An arginine on a helix of the target, a bacterial peptidase, faces two glutamates of the antibody Fv examined here. All structures and binding outcomes are computed, not measured.

Target sequence: MIASFKHKGLRAFYETGNAKGVRPDLSRRIAIILSILDEADSLDDLNRPSFRLHELSGARKGTWAMSVNGPWRITFTHENGKFSVLDLEQYH

Starting Fv: VH: EVQLVESGGGLVQPGRSLRLSCTASGFEYDDEHTDWVRQAPGKGLEWVAEIVYNDDSIHTEYAESVKGRFTISRDDSKSIVYLQMNSLRTEDTALYYCTREVPIRIGKVALFIIDVWGKGTTVTVSS VL: DIQMTQSPSSVSASVGDRVTITCRASQSDFNFLNWYQQKPGKAPKLLIYKTSNLQSGVPSRFSGSGSGTDFTLTISSLQPEDFASYFCQQQEQTPPTFGGGTKVEME

Structure prediction before any mutation:
Amino acid sequence: MIASFKHKGLRAFYETGNAKGVRPDLSRRIAIILSILDEADSLDDLNRPSFRLHELSGARKGTWAMSVNGPWRITFTHENGKFSVLDLEQYH
Amino acid sequence: EVQLVESGGGLVQPGRSLRLSCTASGFEYDDEHTDWVRQAPGKGLEWVAEIVYNDDSIHTEYAESVKGRFTISRDDSKSIVYLQMNSLRTEDTALYYCTREVPIRIGKVALFIIDVWGKGTTVTVSS
Amino acid sequence: DIQMTQSPSSVSASVGDRVTITCRASQSDFNFLNWYQQKPGKAPKLLIYKTSNLQSGVPSRFSGSGSGTDFTLTISSLQPEDFASYFCQQQEQTPPTFGGGTKVEME
Repeated sequence: MIASFKHKGLRAFYETGNAKGVRPDLSRRIAIILSILDEADSLDDLNRPSFRLHELSGARKGTWAMSVNGPWRITFTHENGKFSVLDLEQYH
Repeated sequence: EVQLVESGGGLVQPGRSLRLSCTASGFEYDDEHTDWVRQAPGKGLEWVAEIVYNDDSIHTEYAESVKGRFTISRDDSKSIVYLQMNSLRTEDTALYYCTREVPIRIGKVALFIIDVWGKGTTVTVSS
Repeated sequence: DIQMTQSPSSVSASVGDRVTITCRASQSDFNFLNWYQQKPGKAPKLLIYKTSNLQSGVPSRFSGSGSGTDFTLTISSLQPEDFASYFCQQQEQTPPTFGGGTKVEME
């Protein structure tokens, strides 16, 4: 279940379906990821090969990342079946 | 209520070019996802290209069979999507459909699904 | 690319019959498979989206299901207007890909 967003474009997309705040090349994949996060109750529900789900290290311990496409990922925190502070990031 | 109308099909020789047009009628459509899908005579459906845009940027993708020969583009002032088809081959002979991906809500989230189809325009590539 | 294998290629059936059509995807992480109906000379019409969701205006005799990479369209009691071709289509990855189709024809 999605509880909160850091990224305003993701929030608008989730709440209204308006994809203007996300890149056009990512919009289809982001919709799929938001659909799965909306229904998921645990991190185990996200254990899919194409997600490459992993916890970040160091100062970002407690933050999880899922692959979107290319260098793009969605990050979040998870507690008690709720996914919070969803953000869209470019990684390297 | 929303209708897509394709035009620009015809009979052409191999190696020639055609430009297809897709116009939405009936009202302003906010869907930023347009696809071309083709169907060869007596055959199944093959996705050809997509254009996805927002106010800031445009993304296009192509089937491998048409990459480098076909270009999808948009005329913002007329709300028209084009498919420029260069170096046409006999295997490009098909009925070409313009489609829109529509956001359909599943639970709280909308997924983009190919839902609106035009009537199609026929392209015949023959010597 | 995700390849869609659809079977059977045709089926002969009578009004009132239960008709089952299957698709197998070469891979599927999201079960994002749609079903379309196409009558001769017409554009495809969306019946079922994301495996099992019935599109607005589609009769409840149509249903979809899926397990792993195997997906099924079922017509519980065939009606005269159901004689048509049916296509599955995955939209999980670009390029979206279609099954080869199944023609449902009158026996």

Binder residues carry H: (heavy chain) or L: (light chain) and are numbered sequentially along each chain. Target residues, including that arginine, Arg28, have no prefix. Each mutant is compared with the parent sequence, the best design up to that point.

H:Glu50 to Tyr alters a CDR-H2 residue that forms a salt bridge with Arg28. The prediction is essentially no change from the parent sequence, which is kept. The tyrosine rests against Arg28, so ring packing may substitute for this charge pair.

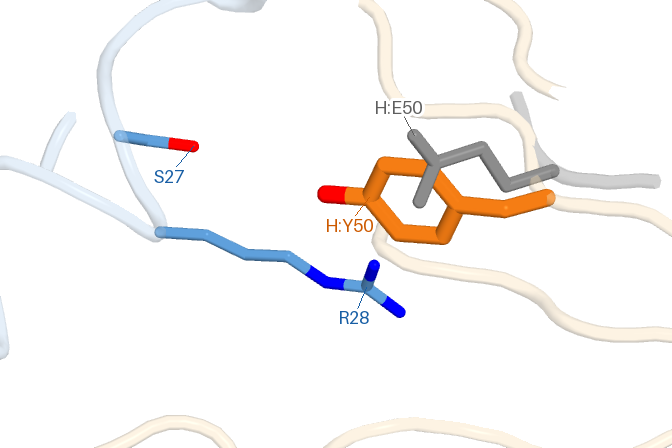
H:Glu50 to Tyr beside Ser27 and Arg28, with the old side chain gray, the new one orange and target residues blue. Throughout, dashed lines are the polar contacts of just the one model drawn; a bond that most other predictions lack is treated as absent in the text.

H:Gly107 to His adds a side chain at a CDR-H3 position without lasting target contact. The replacement has no appreciable effect on predicted binding and is not kept. Histidine only grazes Asp38 and Glu39, suggesting a peripheral position.

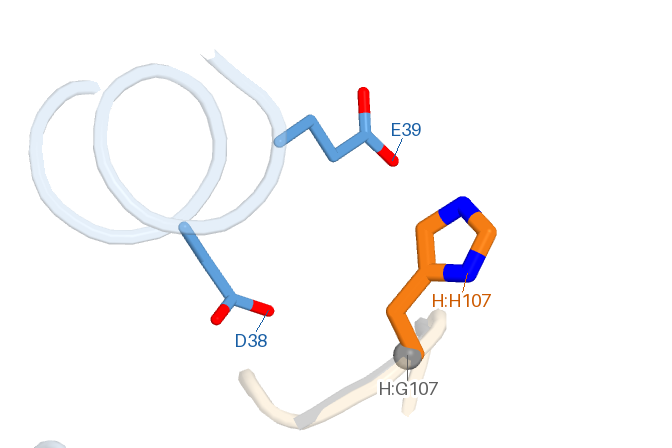
H:Gly107 to His, with Asp38 and Glu39.

H:Asn54 to Pro replaces a CDR-H2 residue that hydrogen-bonds to the backbone of Lys20 and Val22 and lies against Lys20 and Pro24. This mutant is predicted to bind more loosely and is discarded. Proline holds no steady contact, probably because it cannot donate hydrogen bonds and constrains the loop.

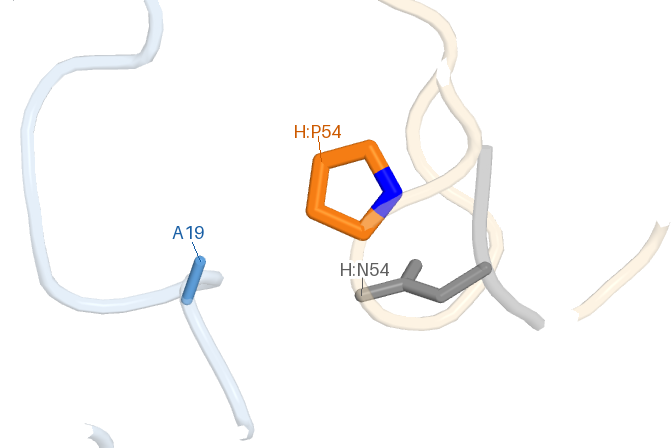
H:Asn54 to Pro near Ala19, with the old binder superimposed on the new pose.

L:Thr94 to Leu, in CDR-L3, exchanges a residue that hydrogen-bonds to Arg28. Computed binding is about level with the parent sequence, which stays. Leucine packs against Arg28 instead, so the hydrogen bond appears dispensable.

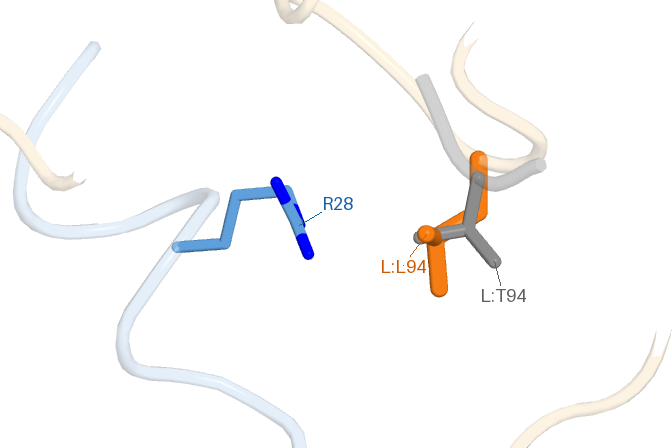
L:Thr94 to Leu, with Arg28.

H:His33 to Tyr and H:Lys108 to Asn are made together. The CDR-H1 histidine hydrogen-bonds to Ser27, while the CDR-H3 lysine lies against Tyr14 and Asp38 and bonds to Asp38 through its own backbone. The pair improves predicted binding, and both are carried forward. H:Tyr33 keeps the Ser27 bond, adds bonds to the backbone of Pro24 and Arg28, and packs against Arg28. H:Asn108 retains both neighbors and hydrogen-bonds to Asp38. Tyrosine's longer reach may help, but neither replacement can be credited alone.

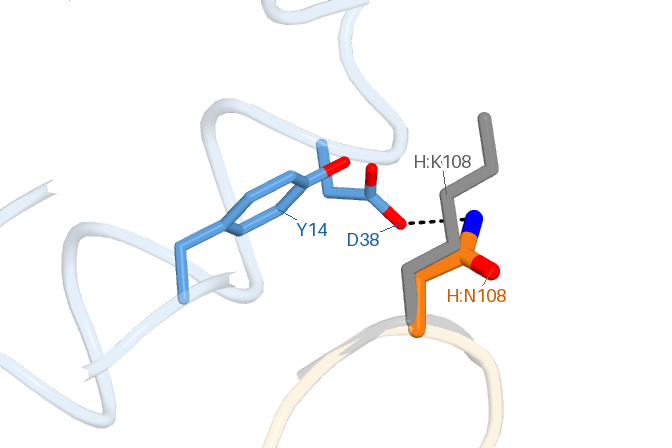
H:Lys108 to Asn, with Tyr14 and Asp38.

H:Asp31 to Leu changes a CDR-H1 residue that only brushes Asn18, Ala19 and Lys20. The mutant is expected to bind more tightly and becomes the parent sequence. Leucine settles against Ala19, Pro24 and Ser27, although H:Asp30 loses a salt bridge to Lys20. This small, uncharged patch probably accepts a hydrocarbon more readily than a carboxylate, which is costly to strip of water.

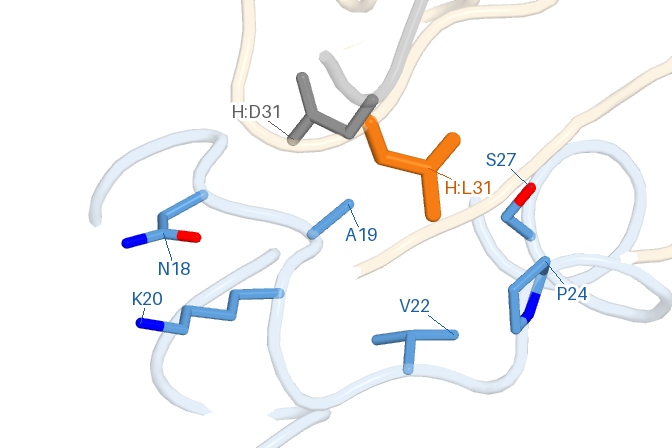
H:Asp31 to Leu, with Ala19, Pro24, Ser27 and neighboring residues.

L:Phe30 to Leu shrinks a CDR-L1 side chain that contacts Arg29, Ile32, Ile36, Arg48 and Phe51. The model shows no real change, and the parent sequence stands. Leucine merely skims Arg48, but new contacts may compensate: L:Asn31 with Arg48, L:Phe32 with Ile36, and L:Glu92 with Ile32.

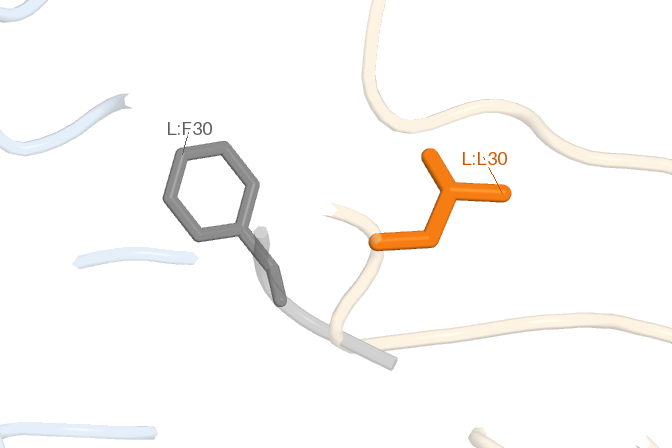
L:Phe30 to Leu, with the old binder superimposed on the new pose.

H:Phe112 to Lys and L:Phe32 to Pro remove two rings, the former touching Phe13, Ser27, Arg28 and Ala31, the latter Ile32. Together they severely impair predicted binding and are dropped. The complex cannot be modeled reliably, so the new contacts are unknown. A positive charge near Arg28 or a proline distorting CDR-L1 could each be responsible.

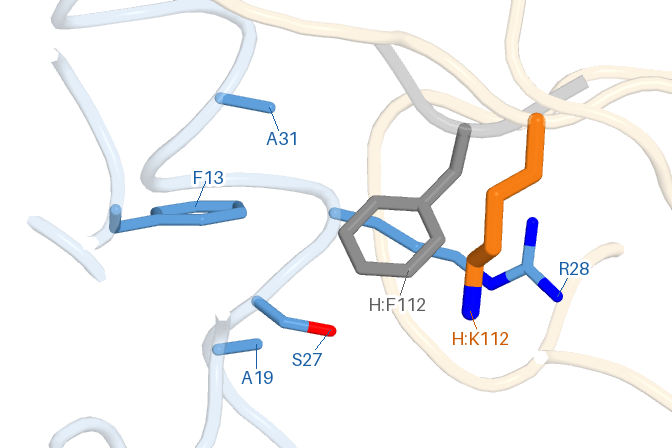
H:Phe112 to Lys, with Phe13, Ala19, Ser27, Arg28 and Ala31.

L:Phe30 to Asp puts a charge in place of the ring lying among Arg29, Ile32, Ile36, Arg48 and Phe51. Predicted binding is practically indistinguishable from that of the parent sequence, which is retained. Aspartate finds no stable partner, while L:Phe32 reaches Ser35 and Ile36 and L:Glu92 forms a salt bridge with Arg48. As with leucine, neighbors seem to cover for the missing ring.

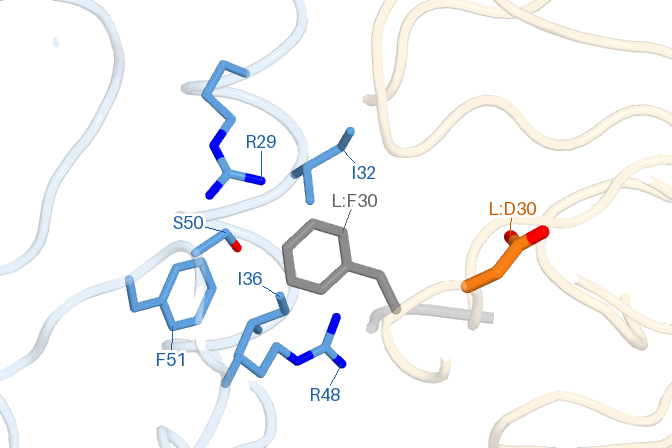
L:Phe30 to Asp, with Arg29, Ile32, Ile36, Arg48, Ser50 and Phe51.

H:Glu50 to Arg reverses the charge of a salt-bridge partner of Arg28. The prediction is a large regression, and glutamate stays. The two arginines lie against each other, and H:Leu31 and H:Tyr33 lose contacts around Pro24. Since neutral tyrosine is tolerated here, repulsion is a likelier cause than the missing bridge.

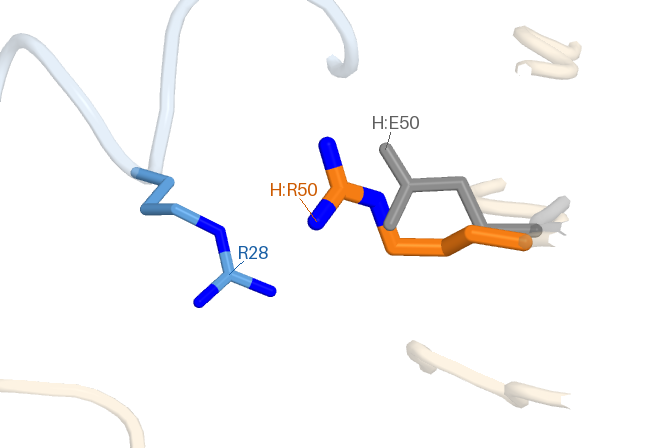
H:Glu50 to Arg, with Arg28.

H:Leu111 to Ile moves the branch point of a CDR-H3 side chain resting on Ala31. The replacement impairs modeled binding and is set aside. Isoleucine makes no persistent contact, suggesting that this helix face selects for shape as well as hydrophobicity.

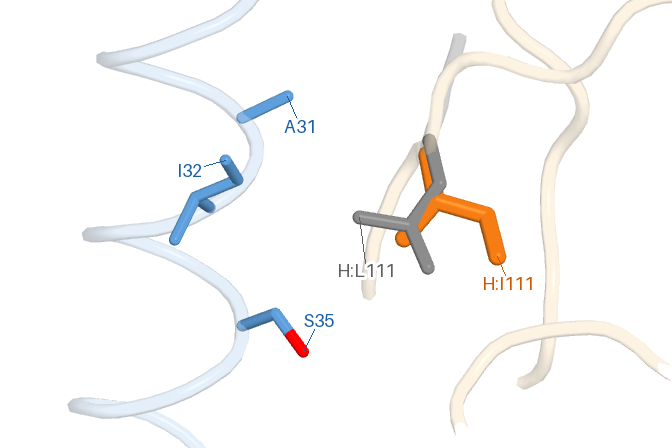
H:Leu111 to Ile, with Ala31, Ile32 and Ser35.

H:Leu111 to Pro exchanges the same Ala31 contact residue for a cyclic one. Binding is expected to be far looser, so leucine remains. Proline touches Ile32 instead, and CDR-H1 loses contacts with Pro24 and Ser27. Its restricted backbone may reshape CDR-H3 and shift how the Fv sits.

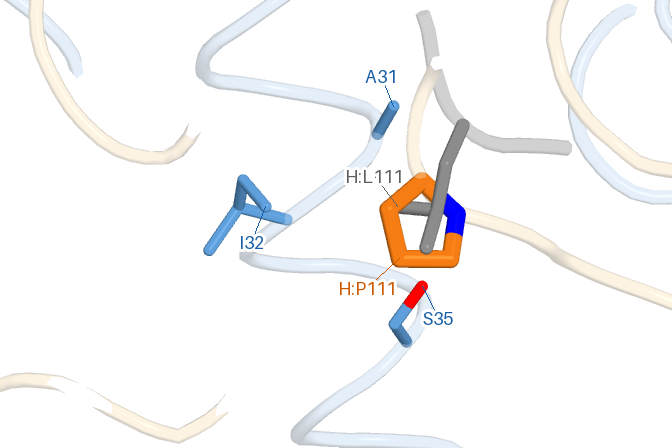
H:Leu111 to Pro, with Ala31, Ile32 and Ser35.

H:Glu101 to Asp shortens the CDR-H3 salt-bridge partner of Arg28. The computed result is a regression, and the mutant is rejected. The bridge survives and H:Asp35 adds another, but H:Tyr33 loses its bond to the Pro24 backbone, and H:Arg105 its bonds to the Tyr14 and Glu15 backbone. Reaching Arg28 with a shorter side chain may displace the surrounding loops.

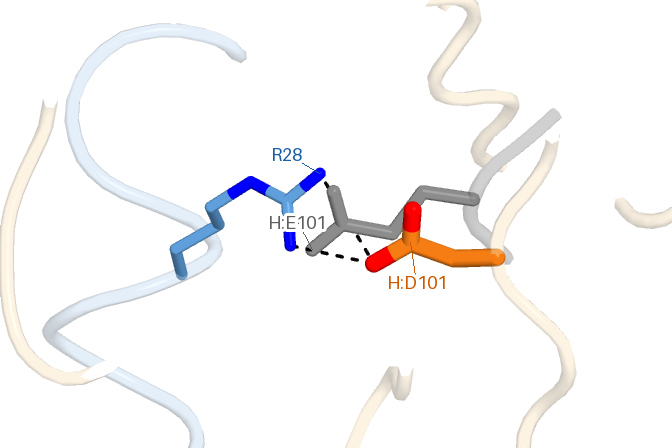
H:Glu101 to Asp, with Arg28.

L:Asp29 to Thr alters a CDR-L1 residue that hydrogen-bonds to Ser50 and holds Arg48 through packing and its own backbone. The replacement has little effect on predicted binding and is not adopted. Threonine scarcely reaches Arg48, while heavy-chain contacts are both gained and lost, so this edge of the interface appears forgiving.

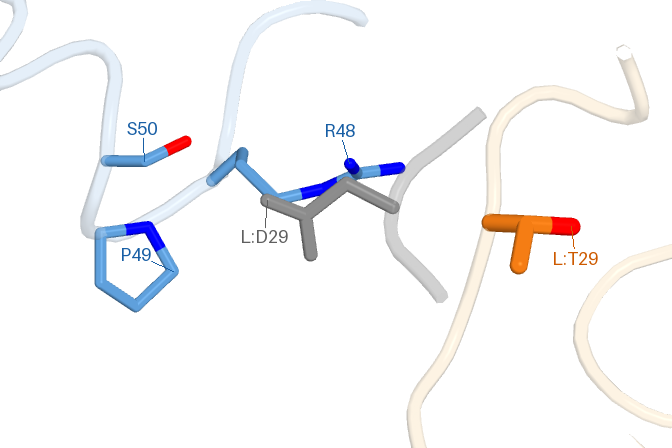
L:Asp29 to Thr, with Arg48, Pro49 and Ser50.

H:Asn54 to Asp puts an acid in place of the amide that bonds to the Val22 backbone and touches Pro24. The mutant is modeled as looser than the parent sequence, which is kept. Only the Pro24 contact remains. Like proline, charged aspartate lacks a side-chain donor for a backbone carbonyl, which may explain both results.

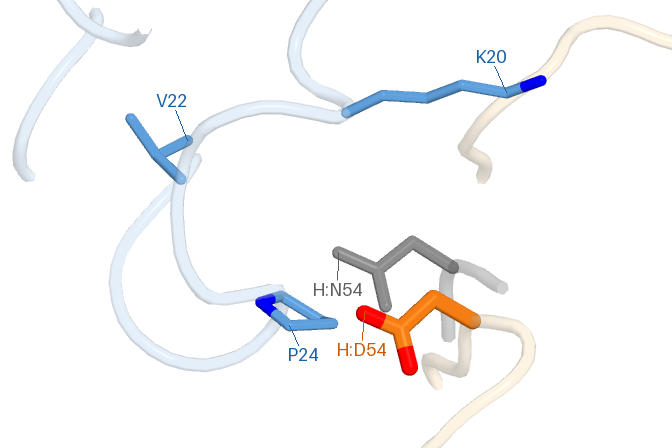
H:Asn54 to Asp, with Lys20, Val22 and Pro24.

H:Asn108 to Gly deletes a side chain lying against Asp38. A large regression is predicted, and asparagine is retained. Glycine bonds to Asp38 through its own backbone, but contacts elsewhere with Phe13, Pro24 and Ser27 disappear. Both lysine and asparagine function here, so glycine may leave CDR-H3 too flexible.

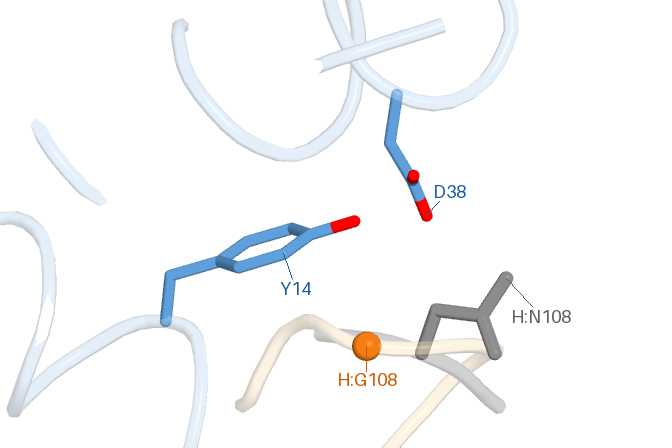
H:Asn108 to Gly, with Tyr14 and Asp38.

H:Ala110 to Tyr enlarges a CDR-H3 residue that touches Phe13. The replacement improves predicted binding and enters the parent sequence. Tyrosine spans Phe13, Thr16 and Gly17 and hydrogen-bonds to the Thr16 backbone. This wider coverage apparently outweighs the loss of the H:Arg105 bonds to Tyr14 and Glu15 and of H:Asn108 packing against Asp38.

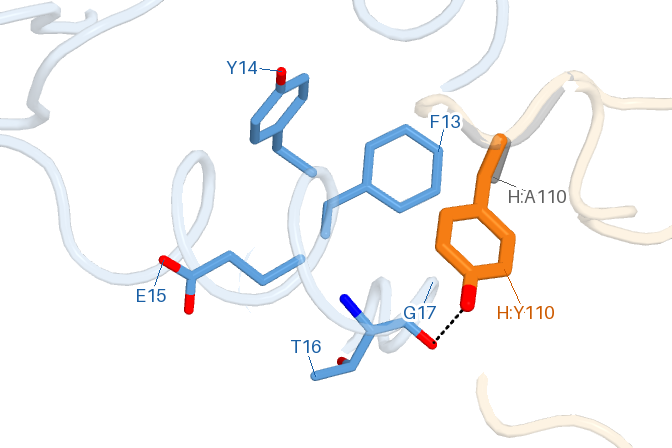
H:Ala110 to Tyr, with the target stretch from Phe13 to Gly17.

H:Glu101 to Asp is combined with H:Phe112 to Tyr, altering an Arg28 salt-bridge partner and the ring that meets Phe13, Ser27, Arg28 and Ala31. Looser binding is predicted, and neither is kept. Aspartate still pairs with Arg28, but H:Tyr112 touches only Phe13, which H:Pro103 and H:Tyr110 no longer reach. The aspartate is unfavorable alone in an earlier parent, so the tyrosine's share is uncertain.

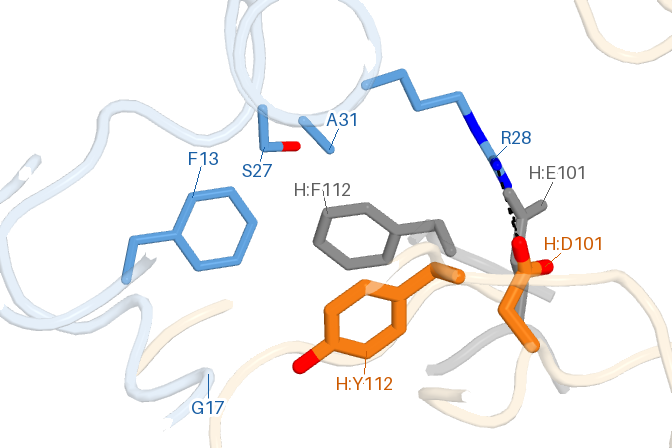
H:Phe112 to Tyr and H:Glu101 to Asp, with Phe13, Gly17, Ser27, Arg28 and Ala31.

The best design overall carries H:Asp31 to Leu, H:His33 to Tyr, H:Lys108 to Asn and H:Ala110 to Tyr. It is predicted to bind far better than the starting Fv, with a confidently modeled interface.

Final Fv: VH: EVQLVESGGGLVQPGRSLRLSCTASGFEYDLEYTDWVRQAPGKGLEWVAEIVYNDDSIHTEYAESVKGRFTISRDDSKSIVYLQMNSLRTEDTALYYCTREVPIRIGNVYLFIIDVWGKGTTVTVSS VL: DIQMTQSPSSVSASVGDRVTITCRASQSDFNFLNWYQQKPGKAPKLLIYKTSNLQSGVPSRFSGSGSGTDFTLTISSLQPEDFASYFCQQQEQTPPTFGGGTKVEME

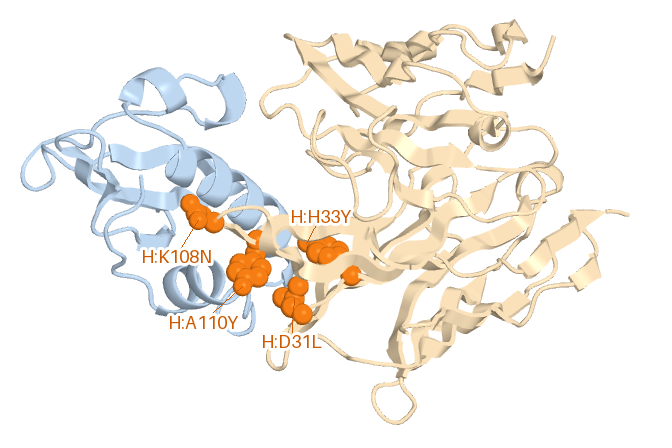
The final complex, with the target pale blue, the binder pale orange and side chains that differ from the start as orange spheres.

Against this target, the predictions favor an interface carried by the heavy chain. Around Arg28 they prefer the full length of H:Glu101 and accept either glutamate or tyrosine at H:50. Near Pro24 and Ser27 they favor hydrophobic H:Leu31 and a hydrogen-bond donor at H:54, although that donor's backbone bond is absent from the final model. H:Tyr33 is favored jointly with H:Asn108. Across Phe13, Ala31 and Ile32, they favor aromatic H:Tyr110 and the particular shape of H:Leu111, with H:Phe112 worth retaining although it is never varied alone.

The replacements to avoid are a positive charge at H:50, proline or aspartate at H:54, a shorter acid at H:101, glycine at H:108, and isoleucine or proline at H:111. Positions L:29, L:30, L:94 and H:107 tolerate the replacements tried, without predicted gain.